The target is an SCP domain-containing protein from Mycobacterium.

Target sequence: MYSGVNQLRQGCGPITDDPRLTEAAQRHADDMLRSGVSGHIGSDGSSPQARIAQAGYRSRSTGEIVFWGTGSAANPREALDMWMQSPPHRAIILNCAFNAGGFATARDGNKMTVVGDFAAS

Starting minibinder sequence: SRARALVAERLRKTLEELRGSKPTEAEFARAHQKVEHFTEFVFLKNGLSLEAADEVEKEVNAAFKEEYKKLQ

Predicted complex (target, then binder):
């Protein structure tokens, strides 16, 4: 996931992996898998900014992309394909102001969730 | 609201297409996520919060769950 996103960002330079952003991403990926939420608001009502702050990362600007898939769609290539076909998600991936990121995947059987959190430090 | 009306129309059209197409599990999930992405887009474009979008996304998700049961 991380390398695929950075290939797409060649015009901006790479996102630097930050374990606090990865922690926030993993929390939401697990939540999506376990609770069935599928948008950006967690089952506990948390926003992406709240999760990132609670993981200890302070930022002026954040972005989040989310994916879920089952069966043949439960793979990272499908996540990247769908995000690049979605103008708002493509805009987050290609936003040159973001210089830090964290990506997480959760799986259970044939279901997969993916979260990518981006920030400008 | 106008944002909710746009989402409701997109949801209705998408569900009608799915009923007519006998979608695979993957095609169904893709259609579902496209309506979620559209919901976020419309709300943010109109200056509305992620929290407001989430309320409508819950309705979208419930509708897709019910449709999936019918296609089983």
């Amino acid at each position: 996931m991380y390398s695929g996103v950075n290939q797409l960002r060649q015009g901006c330079g790479p996102i630097t992996d930050d374990p606090r952003l990865t922690e926030a991403a993993q929390r939401h990926a697990d939540d999506m898998l376990r609770s069935g939420v599928s948008g950006h608001i967690g089952s506990d009502g948390s926003s992406p900014q709240a999760r990132i702050a609670q993981a200890g990362y302070r930022s002026r600007s954040t972005g989040e992309i989310v994916f879920w898939g089952t069966g043949s769609a439960a793979n990272p290539r499908e996540a990247l394909d769908m995000w690049m076909q979605s103008p708002p998600h493509r805009a987050i991936i290609l936003n040159c102001a973001f210089n830090a990121g964290g990506f997480a995947t959760a799986r259970d059987g044939n279901k997969m969730t993916v979260v990518g959190d981006f920030a400008a430090s | 609201s106008r944002a909710r009306a746009l989402v409701a129309e997109r949801l209705r059209k998408t569900l009608e297409e799915l009923r007519g197409s006998k979608p695979t599990e993957a095609e169904f999930a893709r259609a579902h996520q496209k309506v979620e992405h559209f919901t976020e887009f419309v709300f943010l474009k109109n200056g509305l919060s992620l929290e407001a979008a989430d309320e409508v996304e819950k309705e979208v998700n419930a509708a897709f769950k019910e449709e999936y049961k019918k296609l089983q």

All structures and binding changes here are computational predictions, not measurements.

When E25F and E51R are introduced, the predicted complex is weaker. In the starting design, which remains the parent sequence, binder Glu25 hydrogen-bonds to target Thr70 and binder Glu51 rests against target Ile41. Phenylalanine cannot make that bond and arginine reverses a charge, but the variant has no reliable pose, and either change could be responsible.

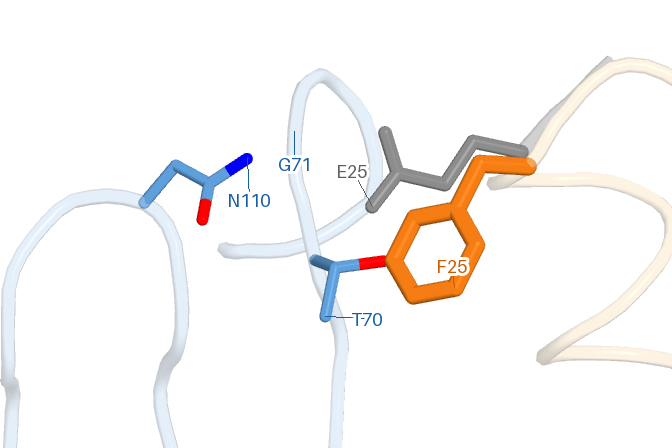
E25F laid onto the parent's pose, with the old side chain gray, the new one orange, and target Thr70, Gly71 and Asn110 blue. Here and below, any dashes link polar atoms that lie close in one sampled model; the text goes by what most predictions agree on, which may be fewer bonds.

Mutant Q33G has diminished predicted binding. Gln33, on binder helix 2, lies against target Phe67, Trp68 and Met82 and hydrogen-bonds to the Trp68 backbone. The variant cannot be placed with confidence, but removing the side chain presumably sacrifices both packing and bond.

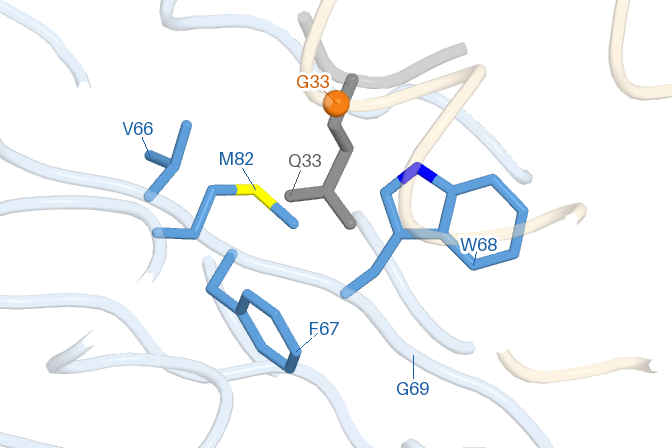
Q33G beside target Phe67, Trp68 and Met82.

Q33M with D54E likely makes a looser binder than the parent sequence. Methionine lacks the amide that binder Gln33 offers the target backbone, while glutamate lengthens binder residue 54 where it meets target Ile41. The new contacts are uncertain, and the two effects cannot be separated.

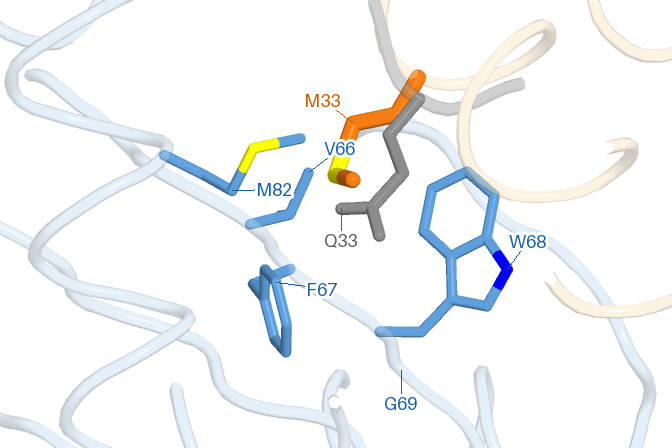
Q33M beside target Phe67, Trp68 and Met82.

The L50F variant's predicted binding underperforms the parent sequence. Leu50, on binder helix 3, nestles against target His40 and Pro48. No dependable pose emerges, but since phenylalanine is also hydrophobic, the difficulty may be the size and shape of its ring.

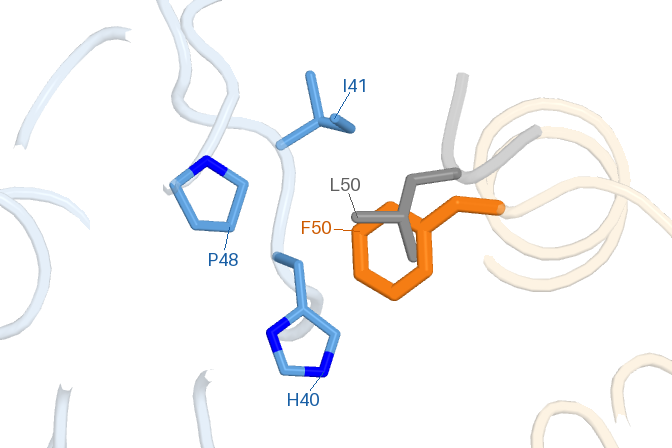
L50F near target His40, Ile41 and Pro48.

If E40D is introduced, the computed verdict is impaired binding. Binder Glu40 both touches and hydrogen-bonds to target His40. Aspartate keeps the charge but is one carbon shorter, so it may fall short of the histidine, though the variant's geometry is unresolved.

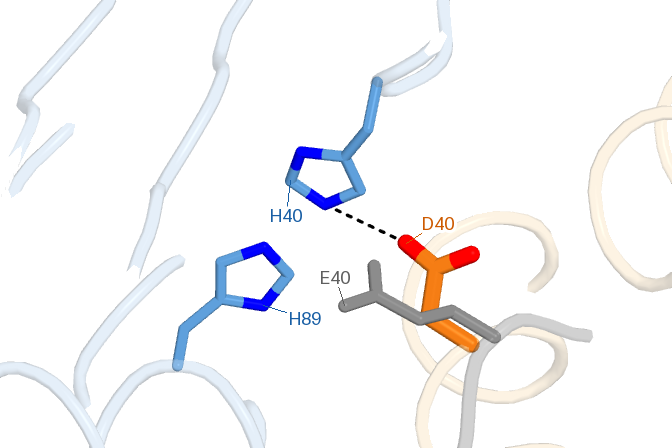
E40D near target His40 and His89.

In the H37K and N61T variant, the binder's modelled hold is weaker. Binder His37 sits against target Met82 and His89, and binder Asn61 hydrogen-bonds to target Ser38. A charged lysine may suit the first site poorly, or threonine may miss the serine; there is no trustworthy pose to consult.

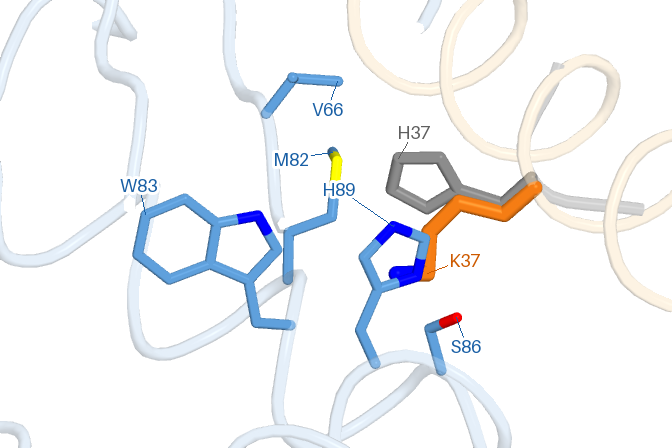
H37K laid onto the parent's pose near target Met82, Ser86 and His89.

When H32N and H37N are introduced, the predicted complex is tighter, and this variant becomes the parent sequence. Binder Asn32 keeps the histidine's contact with target Trp68, while binder residue 37 trades target Met82 and His89 for Ser86. Binder Glu40 now reaches target Pro88, and binder Phe41 reaches target Pro87.

In exchange, the hydrogen bonds from binder Arg30 to target Gln85 and from binder Glu36 to target Trp68 disappear, as does binder Glu40's packing against target His40. The smaller side chains may let helix 2 settle toward the prolines, but neither change can be credited alone.

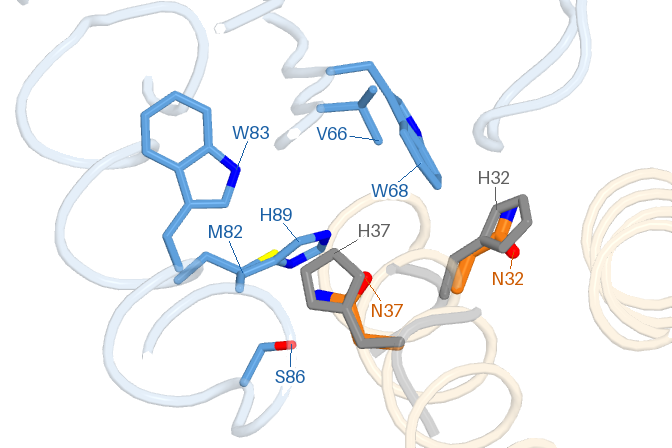
H32N and H37N among target Trp68, Met82, Ser86 and His89.

Mutant N61Y shows greatly diminished predicted binding. In the parent sequence, binder Asn61 only grazes target Ser38 and Trp68, so lost contacts hardly explain the drop. The variant's placement is uncertain, but a bulky tyrosine may not fit this margin.

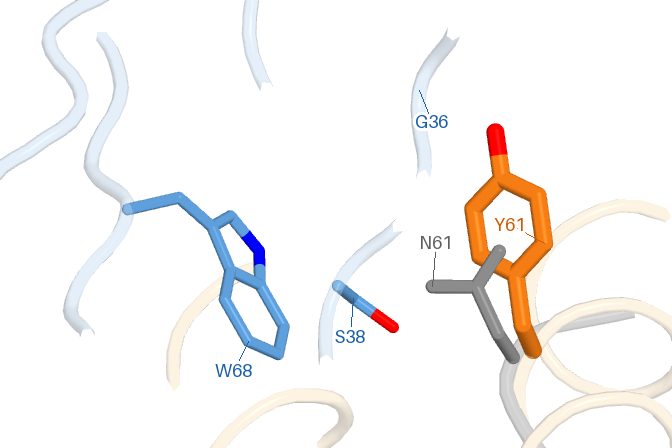
N61Y laid onto the parent's pose near target Gly36, Ser38 and Trp68.

R30E with D54Q is expected to make a far looser binder. Binder Arg30 forms salt bridges with target Glu78 and Asp81 and leans on target Met82, so glutamate here would probably turn attraction into repulsion. The prediction settles on no pose, however, and replacing binder Asp54 beside target Ile41 may also contribute.

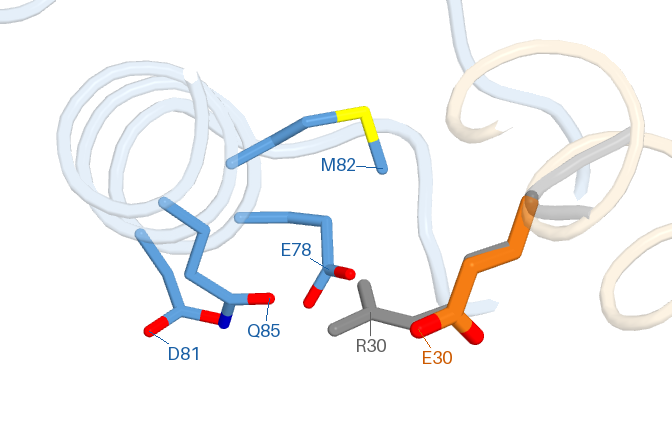
R30E laid onto the parent's pose near target Glu78, Asp81 and Met82.

The F41D variant's predicted binding far outperforms the parent sequence, and the change is carried forward. Binder Asp41 touches target Pro87 and Pro88 just as phenylalanine does, and binder Arg30 loses its salt bridge to target Asp81, so the contacts do not explain the gain. One possibility is that these prolines begin a helix, and a small acidic side chain suits the partial positive charge at a helix's amino end.

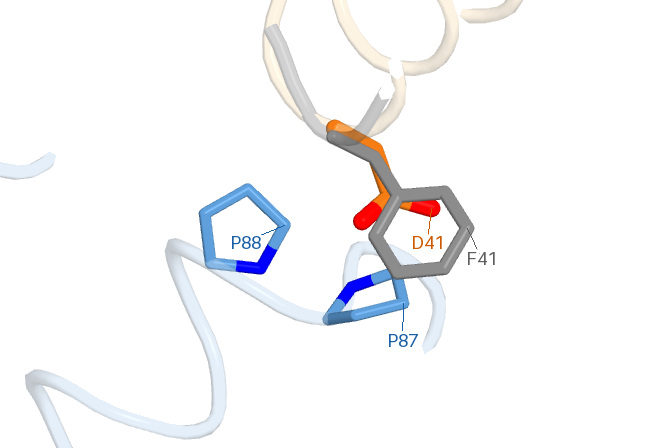
F41D beside target Pro87 and Pro88.

If Q33E and D41Y are introduced, the computed verdict is severe impairment. Glutamate resembles binder Gln33 in shape, but it cannot donate a hydrogen bond and would bring charge against target Phe67, Trp68 and Met82. Tyrosine returns an aromatic ring to the position facing target Pro87 and Pro88. Both are plausible costs, although the new contacts cannot be assigned.

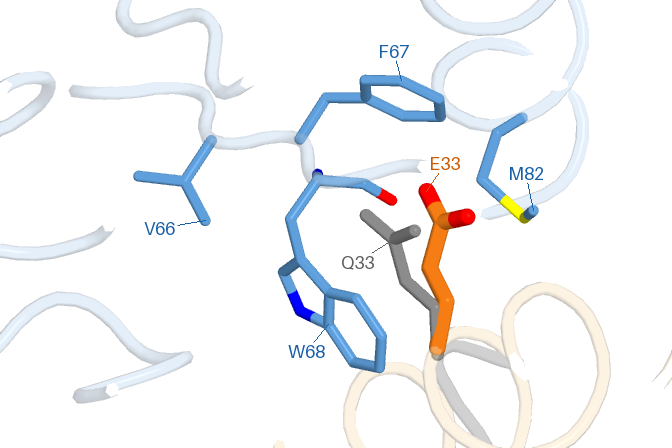
Q33E laid onto the parent's pose near target Phe67, Trp68 and Met82.

In the E40R variant, the binder's modelled hold is much weaker. Binder Glu40 hydrogen-bonds to target His40 and lies against target Pro88, whereas the arginine variant has no clear placement. Taken with E40D, this suggests that the site needs both glutamate's acidic group and its reach.

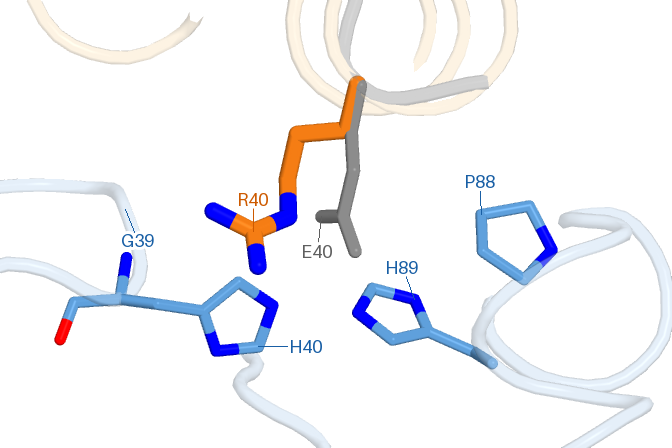
E40R laid onto the parent's pose near target His40, Pro88 and His89.

When D41E and D54H are introduced, the predicted complex is much weaker. Glutamate preserves binder Asp41's charge beside target Pro87 and Pro88 but extends it farther, while histidine replaces binder Asp54's acid with a ring beside target Ile41. The resulting structure is unreliable, and either enlargement could be the cause.

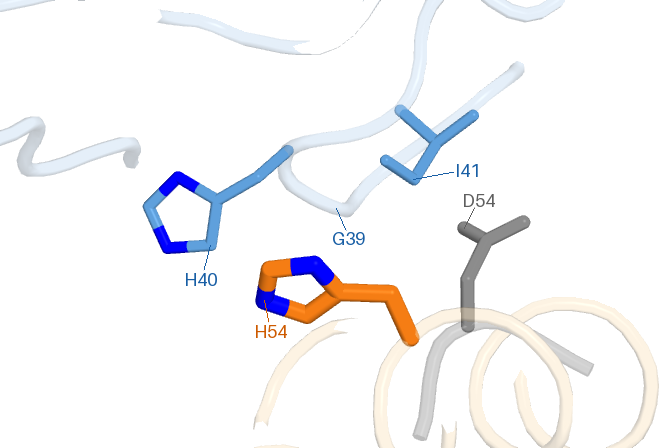
D54H near target Gly39, His40 and Ile41.

The double mutant E51Q and D54L has sharply diminished predicted binding. Binder Glu51 and Asp54 both rest on target Ile41, for which leucine might seem a natural partner. Yet no convincing pose results, hinting that one or both negative charges matter in ways the packing does not reveal.

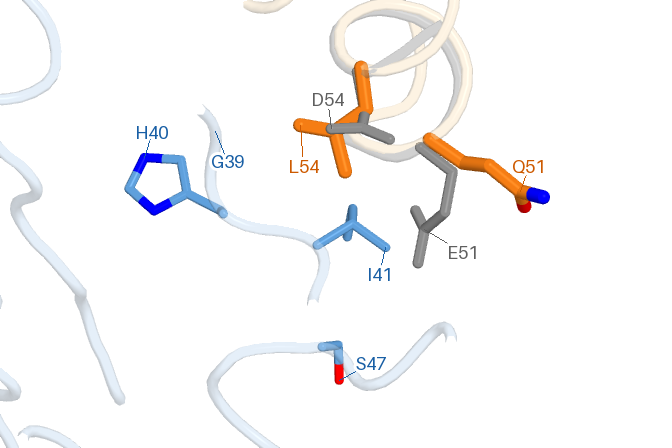
E51Q and D54L laid onto the parent's pose near target His40, Ile41 and Ser47.

A26K likely makes the binder looser than the parent sequence. Binder Ala26 just brushes target Thr70, Ser72 and Ala73, while lysine presses against the latter two and forms a salt bridge with target Glu78. These added contacts do not account for the loss. The cost of immobilizing a lysine close to binder Arg30's positive charge may outweigh them.

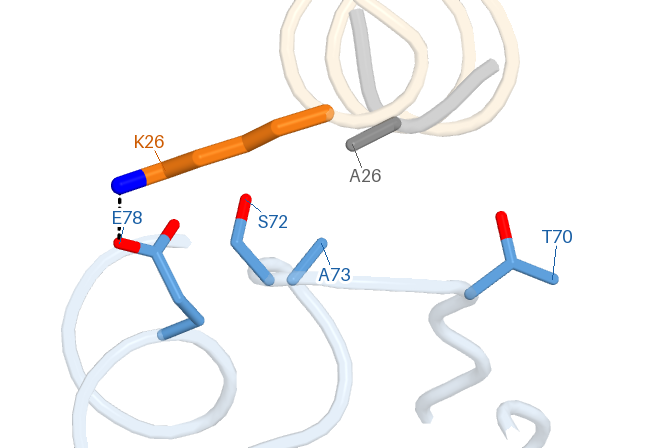
A26K among target Thr70, Ser72, Ala73 and Glu78.

With Q33M alone, predicted binding underperforms the parent sequence. Binder Met33 retains glutamine's contacts with target Phe67, Trp68 and Met82 but loses the hydrogen bond to the Trp68 backbone. This suggests that the bond matters even in hydrophobic surroundings, and that filling the space is not enough.

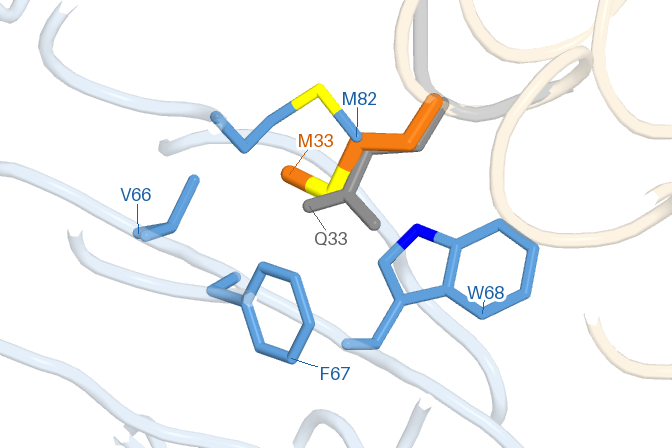
Q33M beside target Val66, Phe67, Trp68 and Met82.

If E40D and D54T are introduced, the computed verdict is a large impairment. Shortening binder Glu40 again puts its bond to target His40 at risk, now along with its contact with target Pro88. Threonine also removes binder Asp54's charge beside target Ile41. The pose is doubtful, and each change's share is unknown.

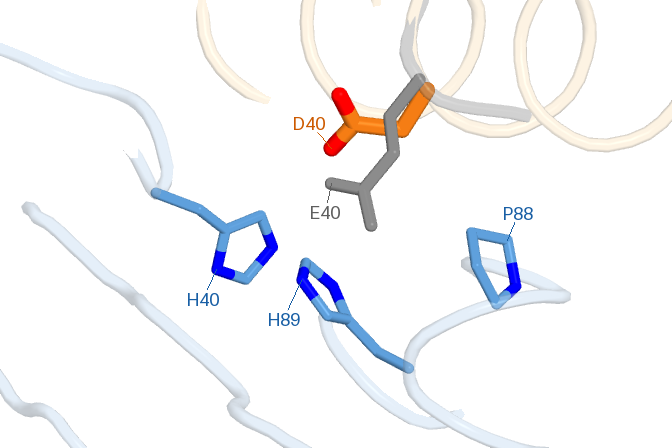
E40D laid onto the parent's pose near target His40, Pro88 and His89.

In the E25Y and R30K variant, the binder's modelled hold is far weaker. In the parent sequence, binder Glu25 only skims target Thr70 and Asn110, while binder Arg30 pairs with target Glu78 and lies on target Met82. Lysine may be unable to replace arginine's broad guanidinium group, or tyrosine may crowd the edge. The variant's structure is too uncertain to tell.

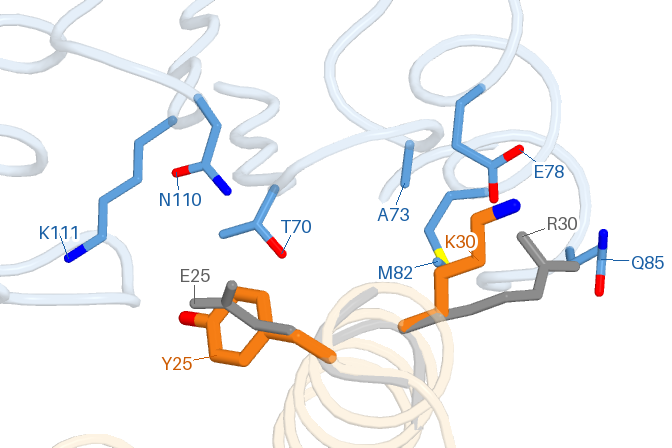
E25Y and R30K laid onto the parent's pose near target Thr70, Glu78, Met82 and Asn110.

When E55K and E57I are introduced, the predicted complex is tighter, and both changes are kept. Binder residue 55 has no lasting target contact before or after, and binder Ile57, like the glutamate it replaces, only brushes target Ser38 and Gly39. Elsewhere, binder Arg30 regains its salt bridge to target Asp81. The benefit may be indirect, perhaps through reduced negative charge on helix 3, and cannot be assigned to either change.

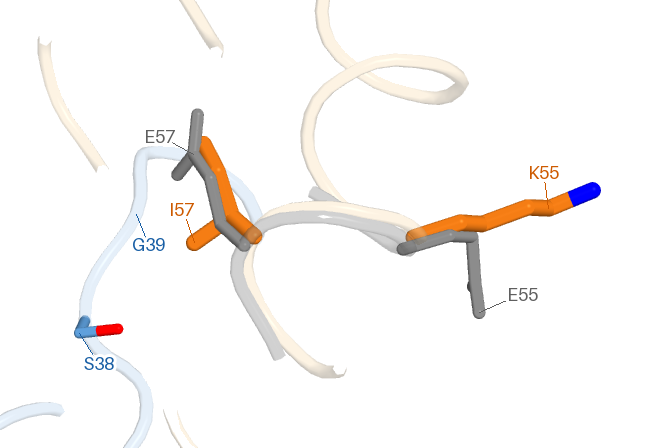
E55K and E57I with target Ser38 and Gly39.

The best design carries H32N, H37N, F41D, E55K and E57I. It is predicted to bind far better than the starting design, with a confidently modelled interface.

Final sequence: SRARALVAERLRKTLEELRGSKPTEAEFARANQKVENFTEDVFLKNGLSLEAADKVIKEVNAAFKEEYKKLQ

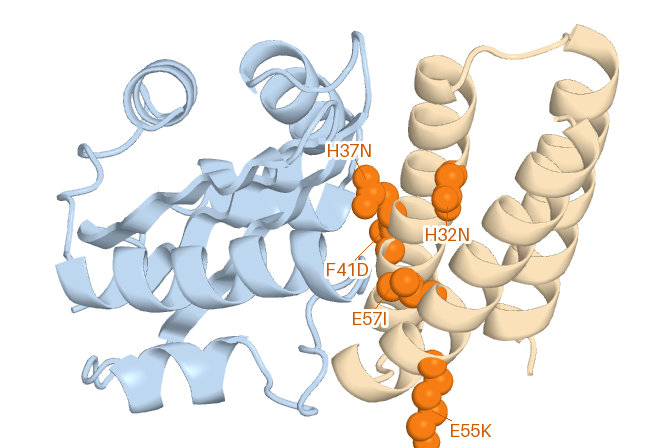
The whole final complex, with the target pale blue, the binder pale orange, and side chains that differ from the start as orange spheres.

Against this target, the predictions favor an interface carried mainly by binder helix 2. They prefer glutamine at binder position 33, to fit against target Phe67, Trp68 and Met82 while bonding to the backbone; arginine at 30, facing target Glu78 and Asp81; glutamate at 40, long enough to reach target His40; and aspartate rather than an aromatic ring at 41, beside target Pro87 and Pro88. Asparagines at binder positions 32 and 37 are favored as a pair over histidines. Binder Ala29 and Glu36 also meet target Trp68 and Ser38, respectively, though no alternatives are tested.

On binder helix 3, the predictions favor leucine at 50 against target His40 and Pro48, and the lysine and isoleucine pair at 55 and 57. They also support keeping the binder's acids at 51 and 54 beside target Ile41, and at 25 beside target Thr70, although that evidence comes only from paired changes. They argue against larger side chains at binder positions 26, 50 and 61, losing the amide at 33, and shortening the acid or reversing its charge at 40.